The surface this antibody Fv covers is a patchwork of helices and loops, studded with arginines, on a predicted kinase from Micromonospora. All structures and outcomes here are model predictions, plausible but never checked by experiment.

The target, possibly one domain of the protein: MPWASASPETGPHSSPNALLSTRIPAPAGPITVTGVTRLIATRGLPASGKTTFARTLQPSVVRVNRDDLRRMLHGARLFTQWAESQVNTAQRAQVEALLRARVDVCVDDTNLPARTLREWARLAAQHGATFEVHDFTDVPLEECLRRDAARPAEDRVGEEPIRRLHERFLANRPLPLPVPEVTPGRPAAVHPPTGSSGSSTTA

The starting Fv: VH: QVKLVQSGAEVKKPGASVKVSCKASGYTDTGGYNAWVRQAPGQGLEWIGEITLRSGLTNYAQKFQGRATMTADTSTSTVYMELSSLRSEDTAVYYCARGDFDDPDGLVWGQGTTVTVSS VL: DIQMTQSPSSLSASVGDRVTITCQASQDVDGDLNWYQQKPGKAPKLLIYYGNLLNSGVPSRFSGSGSGTDYTFTISSLQPEDIATYYCQQERNEYLTFGGGTKVEIK

This is the structural model for those sequences.
Amino acid sequence: MPWASASPETGPHSSPNALLSTRIPAPAGPITVTGVTRLIATRGLPASGKTTFARTLQPSVVRVNRDDLRRMLHGARLFTQWAESQVNTAQRAQVEALLRARVDVCVDDTNLPARTLREWARLAAQHGATFEVHDFTDVPLEECLRRDAARPAEDRVGEEPIRRLHERFLANRPLPLPVPEVTPGRPAAVHPPTGSSGSSTTA
Amino acid sequence: QVKLVQSGAEVKKPGASVKVSCKASGYTDTGGYNAWVRQAPGQGLEWIGEITLRSGLTNYAQKFQGRATMTADTSTSTVYMELSSLRSEDTAVYYCARGDFDDPDGLVWGQGTTVTVSS
Amino acid sequence: DIQMTQSPSSLSASVGDRVTITCQASQDVDGDLNWYQQKPGKAPKLLIYYGNLLNSGVPSRFSGSGSGTDYTFTISSLQPEDIATYYCQQERNEYLTFGGGTKVEIK
């Protein structure tokens, strides 16, 4: 049984008032003790239903989301290159740590490029986890725009960014997008000691 | 916006190693990948492998597994590709390329590094 | 590895001609196919990604089509500046491979 925590929780992922319990029950979420840990990626335009799906998996599958990290780390969604670098670092660290602890994780983001999905799959393989994609790319653009416009202002992405993502990744393609094929990564080979003749390069 | 500058031409003997550098200038982060592609004289393009900049995870073509080693130094925005046990067939121009996982338009190429392997 | 067979290996055409290059994969690449242009002495340039999507700034005379194992790259009206070697490249999986290239010349 995990120890009852006396520390206050202030993050968006914490349960409010957990410190008021005289006994905090064990988390309801699964730790995959007999099976293989899962890394799940949602894929699709903003407002395509990804977050609704990811939340149905909670609390047993932990949700990791970039917008939540942006707000948590910087107090706002800055989208500057330096801020996004810090978001990337935090996102990677969260996912890796959870997979090492054998916790199922859902990366709930657009994940539209094939390279993004392949990178997640390689990370899962590195930690002995399976990888699966829940694809929402066949939700029509106009529906995504309508749903986004109905969001509270602080959660809205906006019509222009959503149309640009559609143009870049979805327009004129068969939908839903094909799931990228991933071969599990091989451990890096131990390199023989580098040659004794060494580089003659002075640079 | 991002510019990649590779190290200068190298002449090596068979059996030696070469280490080519690729430095990014302009503001960059570590949220993308760096790939290496080579081209022997009069020949086509050949993908060697790539490195994910934040994690250091590498992926090599089967042909280069065990001979190629890619590393990244995020503090200097520089990636390296080392190729060992050189042969004359390794004579080529070696290109680095840097891409963004989120943006195909973000693919940028270095100027190429000529590596000549001769006795 | 997925082998990419590109044809023809070279071609000559007149300015204004329609040029077609084909690329056949040894297995289904499901649209994960890119087309690059390389001019002599220069690094390659990405023209088309995901089989048919035009990269930013690429003229509309360039197009891609195809599915499964069979892909086609088309220049609808060849221009003098299109003299180059063109390569297909698959990224269906993490072990990327290029086709052998097609050298395009003006008659």

Residues marked HC or LC belong to the binder's heavy or light chain, and unmarked residues to the target. Numbering is sequential along each chain. Each trial is compared with the reference, the best design so far, and its swaps are kept only if it becomes the new reference.

Trial 1 makes HC R54L in CDR-H2, where the arginine hydrogen-bonds to S85 and T89 and lies against N88 and T89. The design ranks better and becomes the reference. Leucine gives up the hydrogen bonds but still rests on N88 and T89, suggesting that a compact nonpolar group suits this helix better than a long, charged one.

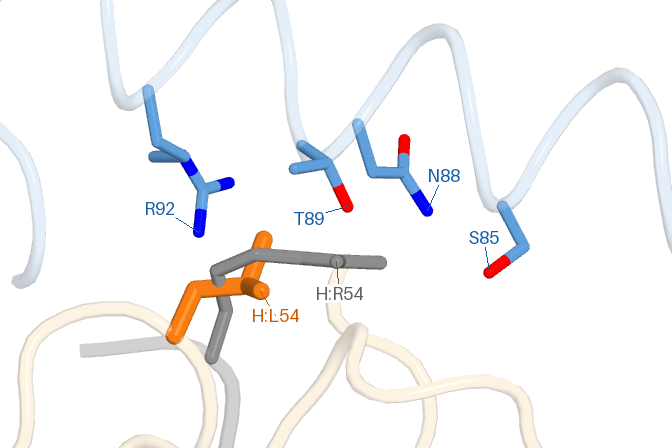
HC R54L beside S85, N88, T89 and R92, with the old side chain gray, the new one orange and target residues blue. The close-ups each come from a single predicted structure, whose polar contacts are dashed; the text goes by what most predictions agree on, which may be fewer bonds.

Trial 2 tries LC R92W in CDR-L3. The arginine touches E181 and hydrogen-bonds to the backbone there and at V179. The predicted effect is negative. Tryptophan meets P178 and bonds to R118 through its backbone, but the binder moves, and CDR-L2 and the adjacent framework lose hydrogen bonds. Those losses may outweigh the new packing.

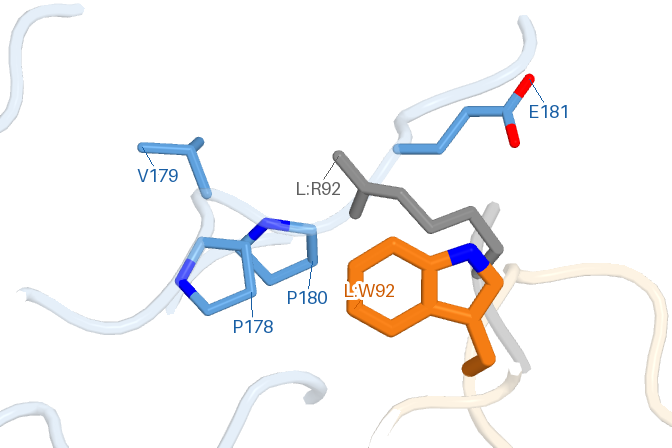
LC R92W with target residues P178 to E181.

Trial 3 combines HC T30N, HC F101I and LC L53N. The threonine only grazes S85 and T89, the phenylalanine lies against R115 and E119, and the leucine brushes E167, R168 and A171. This design is predicted to bind more tightly and takes over as the reference. In a shifted pose, HC N30 hydrogen-bonds to S85, N88 and T89, HC I101 sits against P113 and T116, and LC N53 bonds to N172 and the A171 backbone. Turning glancing contacts into hydrogen bonds plausibly helps, though no swap can be credited individually.

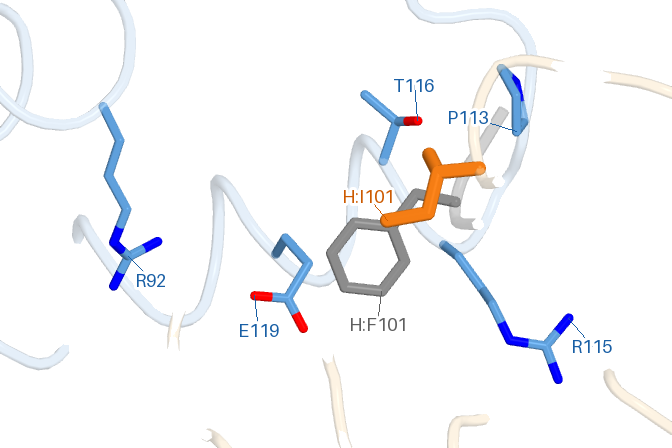
HC F101I among P113, R115, T116 and E119.

Trial 4 pairs LC D32I with LC R92W. The aspartate forms a salt bridge with R173, while the arginine contacts R118 and the V179 to E181 stretch. The pair ranks better, giving a new reference. Isoleucine hardly reaches R173, but tryptophan now spreads across P178, V179 and P180, a nonpolar surface well suited to a flat ring. Since this swap ranked worse alone, its value seems to depend on context, whether LC I32 or the swaps from trial 3.

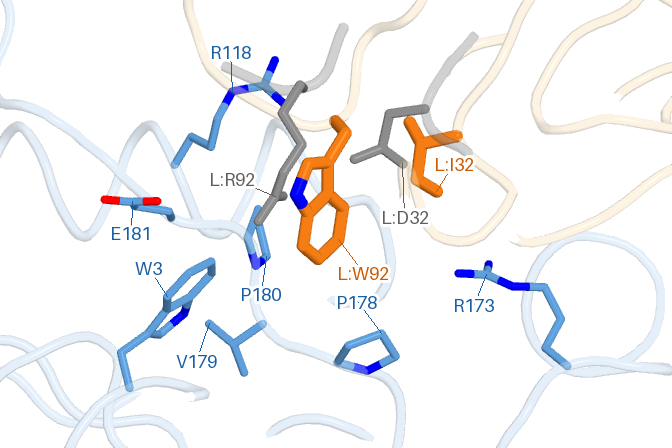
LC R92W and LC D32I near R118, R173 and P178 to E181.

Trial 5 brings together HC G31N, HC N59I and LC G31A. HC G31 skims N88, HC N59 skims R122 and R186, and LC G31 has no lasting contact. The ranking is essentially unchanged. The new asparagine leans on N88 and the isoleucine on R122, while the alanine finds no partner. Extra contact evidently need not bring a gain.

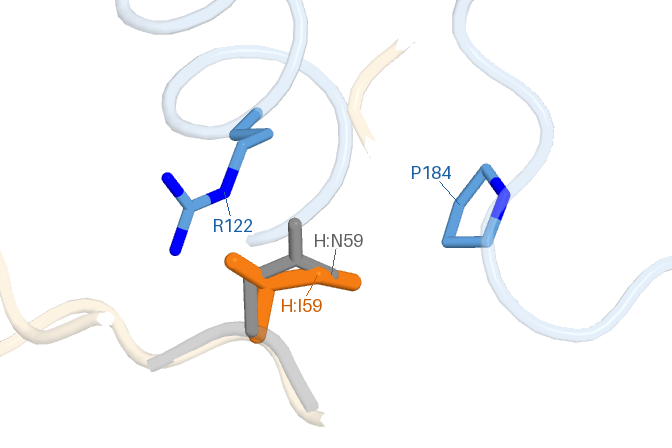
HC N59I near R122 and P184, with the old binder laid onto the new pose.

Trial 6 isolates HC N59I, replacing the asparagine at the fringe of R122 and R186. The swap is predicted to be harmless, but no improvement. Isoleucine only brushes R122 here, so this position probably contributes little with either side chain.

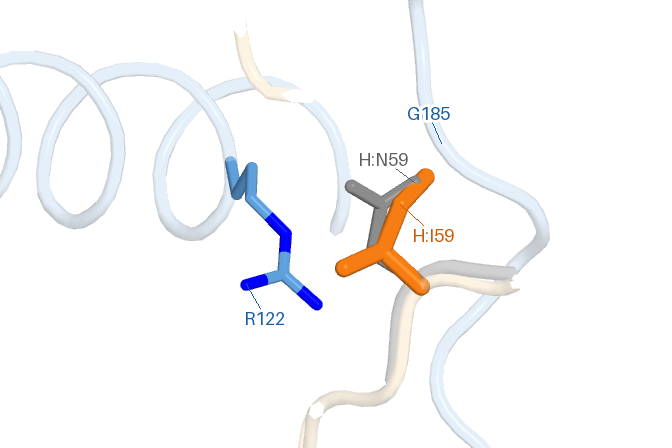
HC N59I beside R122 and G185.

Trial 7 makes HC N30Y, HC Y33T and LC N53S. In the reference, HC N30 hydrogen-bonds to S85 and T89, HC Y33 both bonds to and lies against R115, and LC N53 bonds to the R168 backbone. The design ranks far worse. All those hydrogen bonds disappear as the binder repositions, and threonine bonds to E119 instead. Losing several polar anchors together is the likely cause, though their shares cannot be separated.

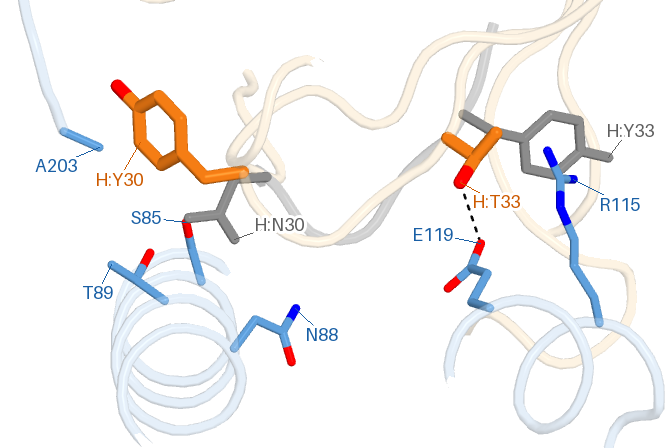
HC N30Y and HC Y33T with S85, N88, T89, R115 and E119.

Trial 8 tests HC L57S with LC N52D. The leucine rests on R122 and Q126, and the asparagine has no stable partner. The predicted effect is neutral. Serine keeps only faint contact, while aspartate gains a hydrogen bond to N172. The changes may offset each other, or both may matter little.

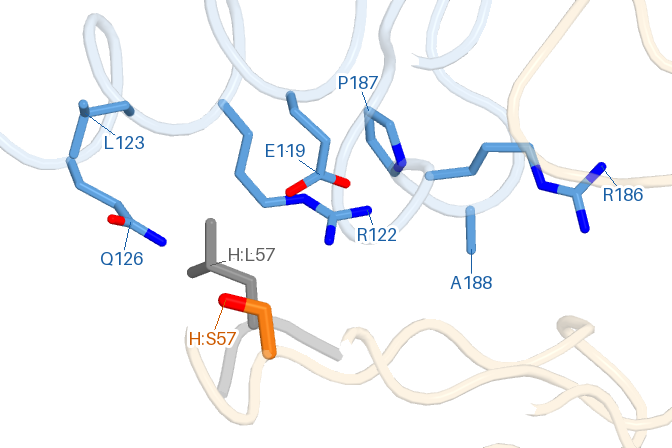
HC L57S near R122, L123 and Q126.

Trial 9 makes HC L107A, at a CDR-H3 leucine with no persistent target contact. Binding is predicted to be much weaker. Alanine does not engage the target either, yet the pose changes and HC Y33, LC Y49 and LC N53 lose their hydrogen bonds to R115 or R168. Direct contacts at the swapped position cannot explain this; the leucine may support the loop's shape from within.

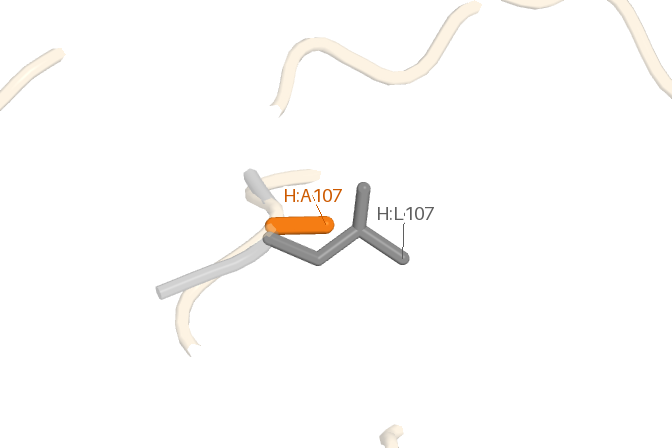
HC L107A, with no target residue close enough to be drawn.

Trial 10 combines HC G26L, HC L57I and LC N53D. The glycine makes no regular contact, the leucine covers R122 and Q126, and the asparagine bonds to the R168 backbone. The predicted effect is strongly negative. HC L26 stays clear of the target, and isoleucine keeps the old contacts while adding G185. Aspartate forms a salt bridge with R168 but also approaches the negative E167. That repulsion, or backbone strain from replacing glycine, could be responsible.

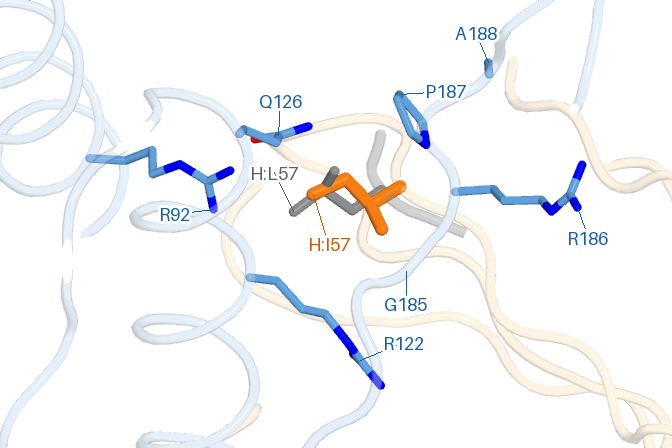
HC L57I with R122, Q126 and G185 to A188.

Trial 11 joins HC G31N, HC L57S and LC N52D, replacing the glycine near N88, the leucine on R122 and Q126, and an unengaged asparagine. It ranks level with the reference. The new asparagine meets N88, serine hydrogen-bonds to Q126, and aspartate to N172. These polar contacts may merely replace ones made with water.

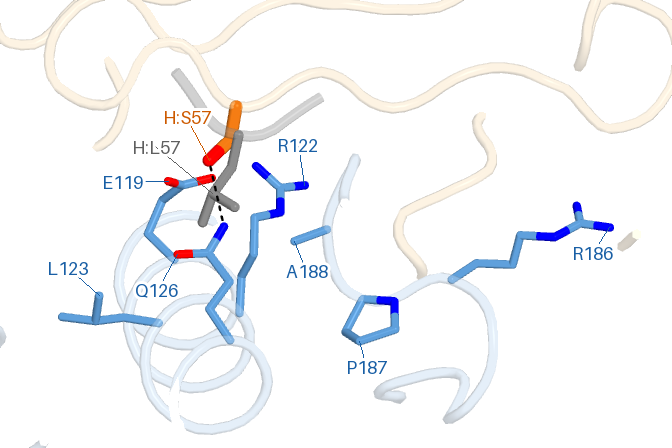
HC L57S beside R122, L123 and Q126.

Trial 12 pairs HC G31N with LC G31A. The first glycine just reaches N88, and the second has no consistent partner. Predicted binding is about the same. Asparagine settles against N88 and alanine grazes R173, while HC Y33 loses its bond to R115 and LC E94 gains one to T183, perhaps an even trade.

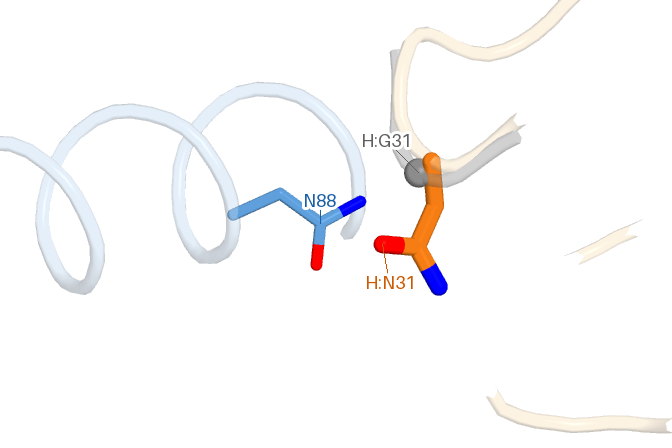
HC G31N next to N88.

Trial 13 takes HC G31N alone, at the glycine bordering N88. The ranking holds steady. Asparagine again lies against N88, so there appears to be room for this side chain but little reward for it.

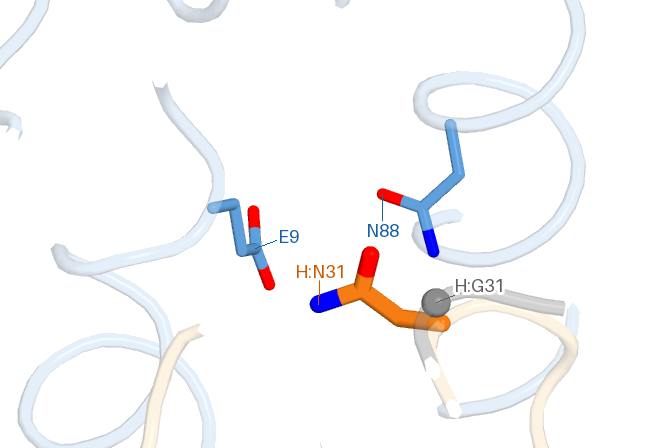
HC G31N with N88 and E9.

Trial 14 introduces HC S55D and LC N93D. The serine lightly touches the target's R92, and the asparagine R118 and E181. Together the swaps are predicted to be harmful. HC D55 forms a salt bridge with R92 but sits near E119, LC D93 only skims R118, and HC L57 comes off R122. On a surface of mixed charge, repulsion may cancel what an added acid gains.

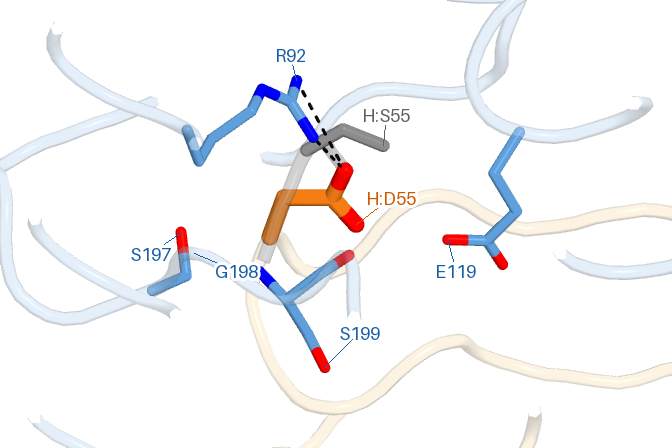
HC S55D with the target's R92 and E119.

Trial 15 combines HC G31N, HC L57S and HC N59I, whose old residues respectively graze N88, rest on R122 and Q126, and graze R122 and R186. The result is a tie in ranking. Asparagine meets N88, serine hydrogen-bonds to R122 and Q126, and isoleucine brushes R122. Polar contact at HC 57 seems able to stand in for leucine's packing.

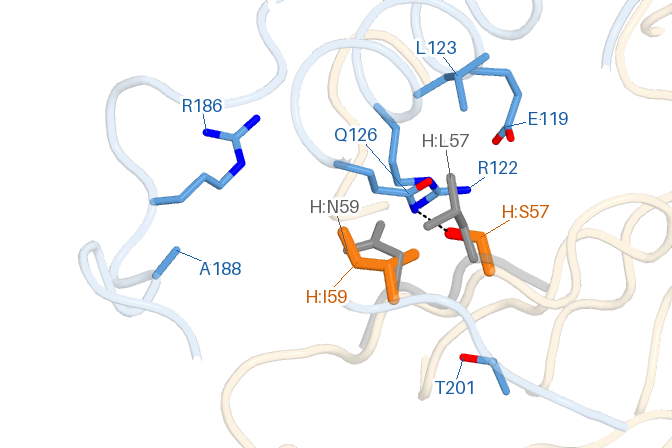
HC L57S and HC N59I near R122, Q126 and R186.

Trial 16 makes HC N30S and HC T58A. The asparagine hydrogen-bonds to S85 and T89, and the threonine's backbone to R122. The design is predicted to bind more weakly. Serine only grazes S85, and alanine's backbone pairs with that of R186 instead. Serine may be too short to preserve the asparagine's network, though the other swap could share the cost.

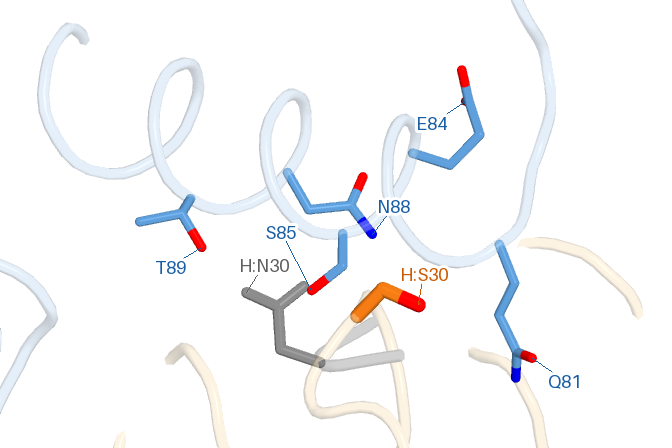
HC N30S with S85, N88 and T89.

Trial 17 tries HC D29E with HC G31T. The aspartate lies loosely near Q81, S85 and N88, and the glycine near N88. This pair ranks worse. Glutamate brushes only Q81, while threonine rests on N88. The contacts offer no clear explanation, though branched threonine might strain CDR-H1 where asparagine does not.

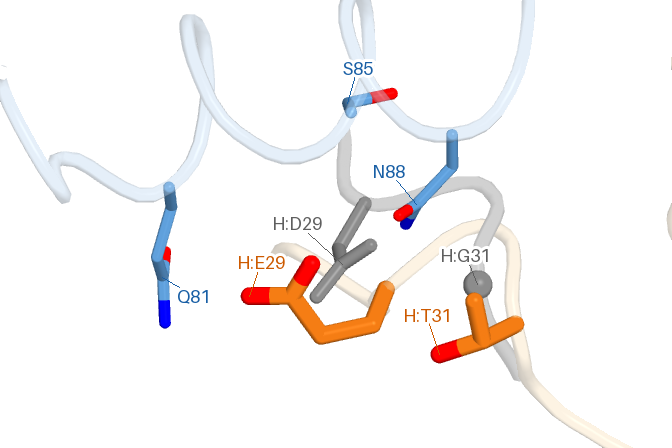
HC D29E and HC G31T near Q81, S85 and N88.

The best design overall is that of trial 4, carrying HC T30N, R54L and F101I, and LC D32I, L53N and R92W. It ranks far better than the start, and its predicted interface is confident.

Its sequence: VH: QVKLVQSGAEVKKPGASVKVSCKASGYTDNGGYNAWVRQAPGQGLEWIGEITLLSGLTNYAQKFQGRATMTADTSTSTVYMELSSLRSEDTAVYYCARGDIDDPDGLVWGQGTTVTVSS VL: DIQMTQSPSSLSASVGDRVTITCQASQDVDGILNWYQQKPGKAPKLLIYYGNNLNSGVPSRFSGSGSGTDYTFTISSLQPEDIATYYCQQEWNEYLTFGGGTKVEIK

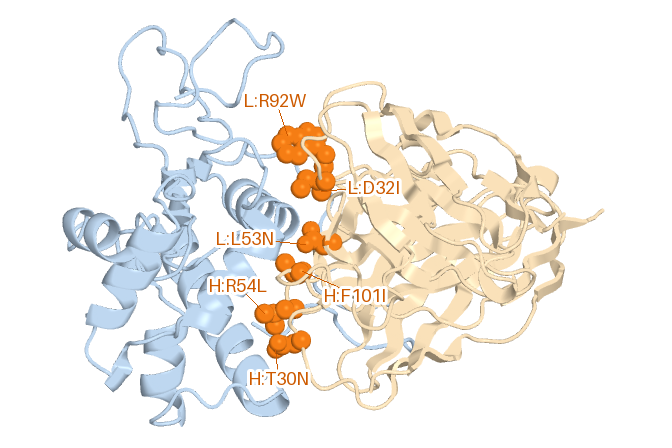
The final complex, with the target pale blue, the binder pale orange and side chains that differ from the start as orange spheres.

Against this target, the predictions favor neutral hydrogen-bonding side chains beside nonpolar packing. The helix bearing S85 and T89 suits asparagine at HC 30 and leucine at HC 54. R115 is held by HC Y33, HC I101 and the acids HC E50 and LC E91, while R168 is met by HC D103, LC Y49 and LC N53. The P178 to P180 stretch accommodates tryptophan at LC 92, though that is favored only alongside the other retained swaps.

The predictions also favor keeping HC L107, despite its lack of direct contact. Designs that strip the hydrogen bonds from HC N30, or add acids near E119 or E167, rank worse, although each carries other swaps too. Asparagine at HC 31, serine at HC 57 and isoleucine at HC 59 appear tolerated but bring no predicted gain.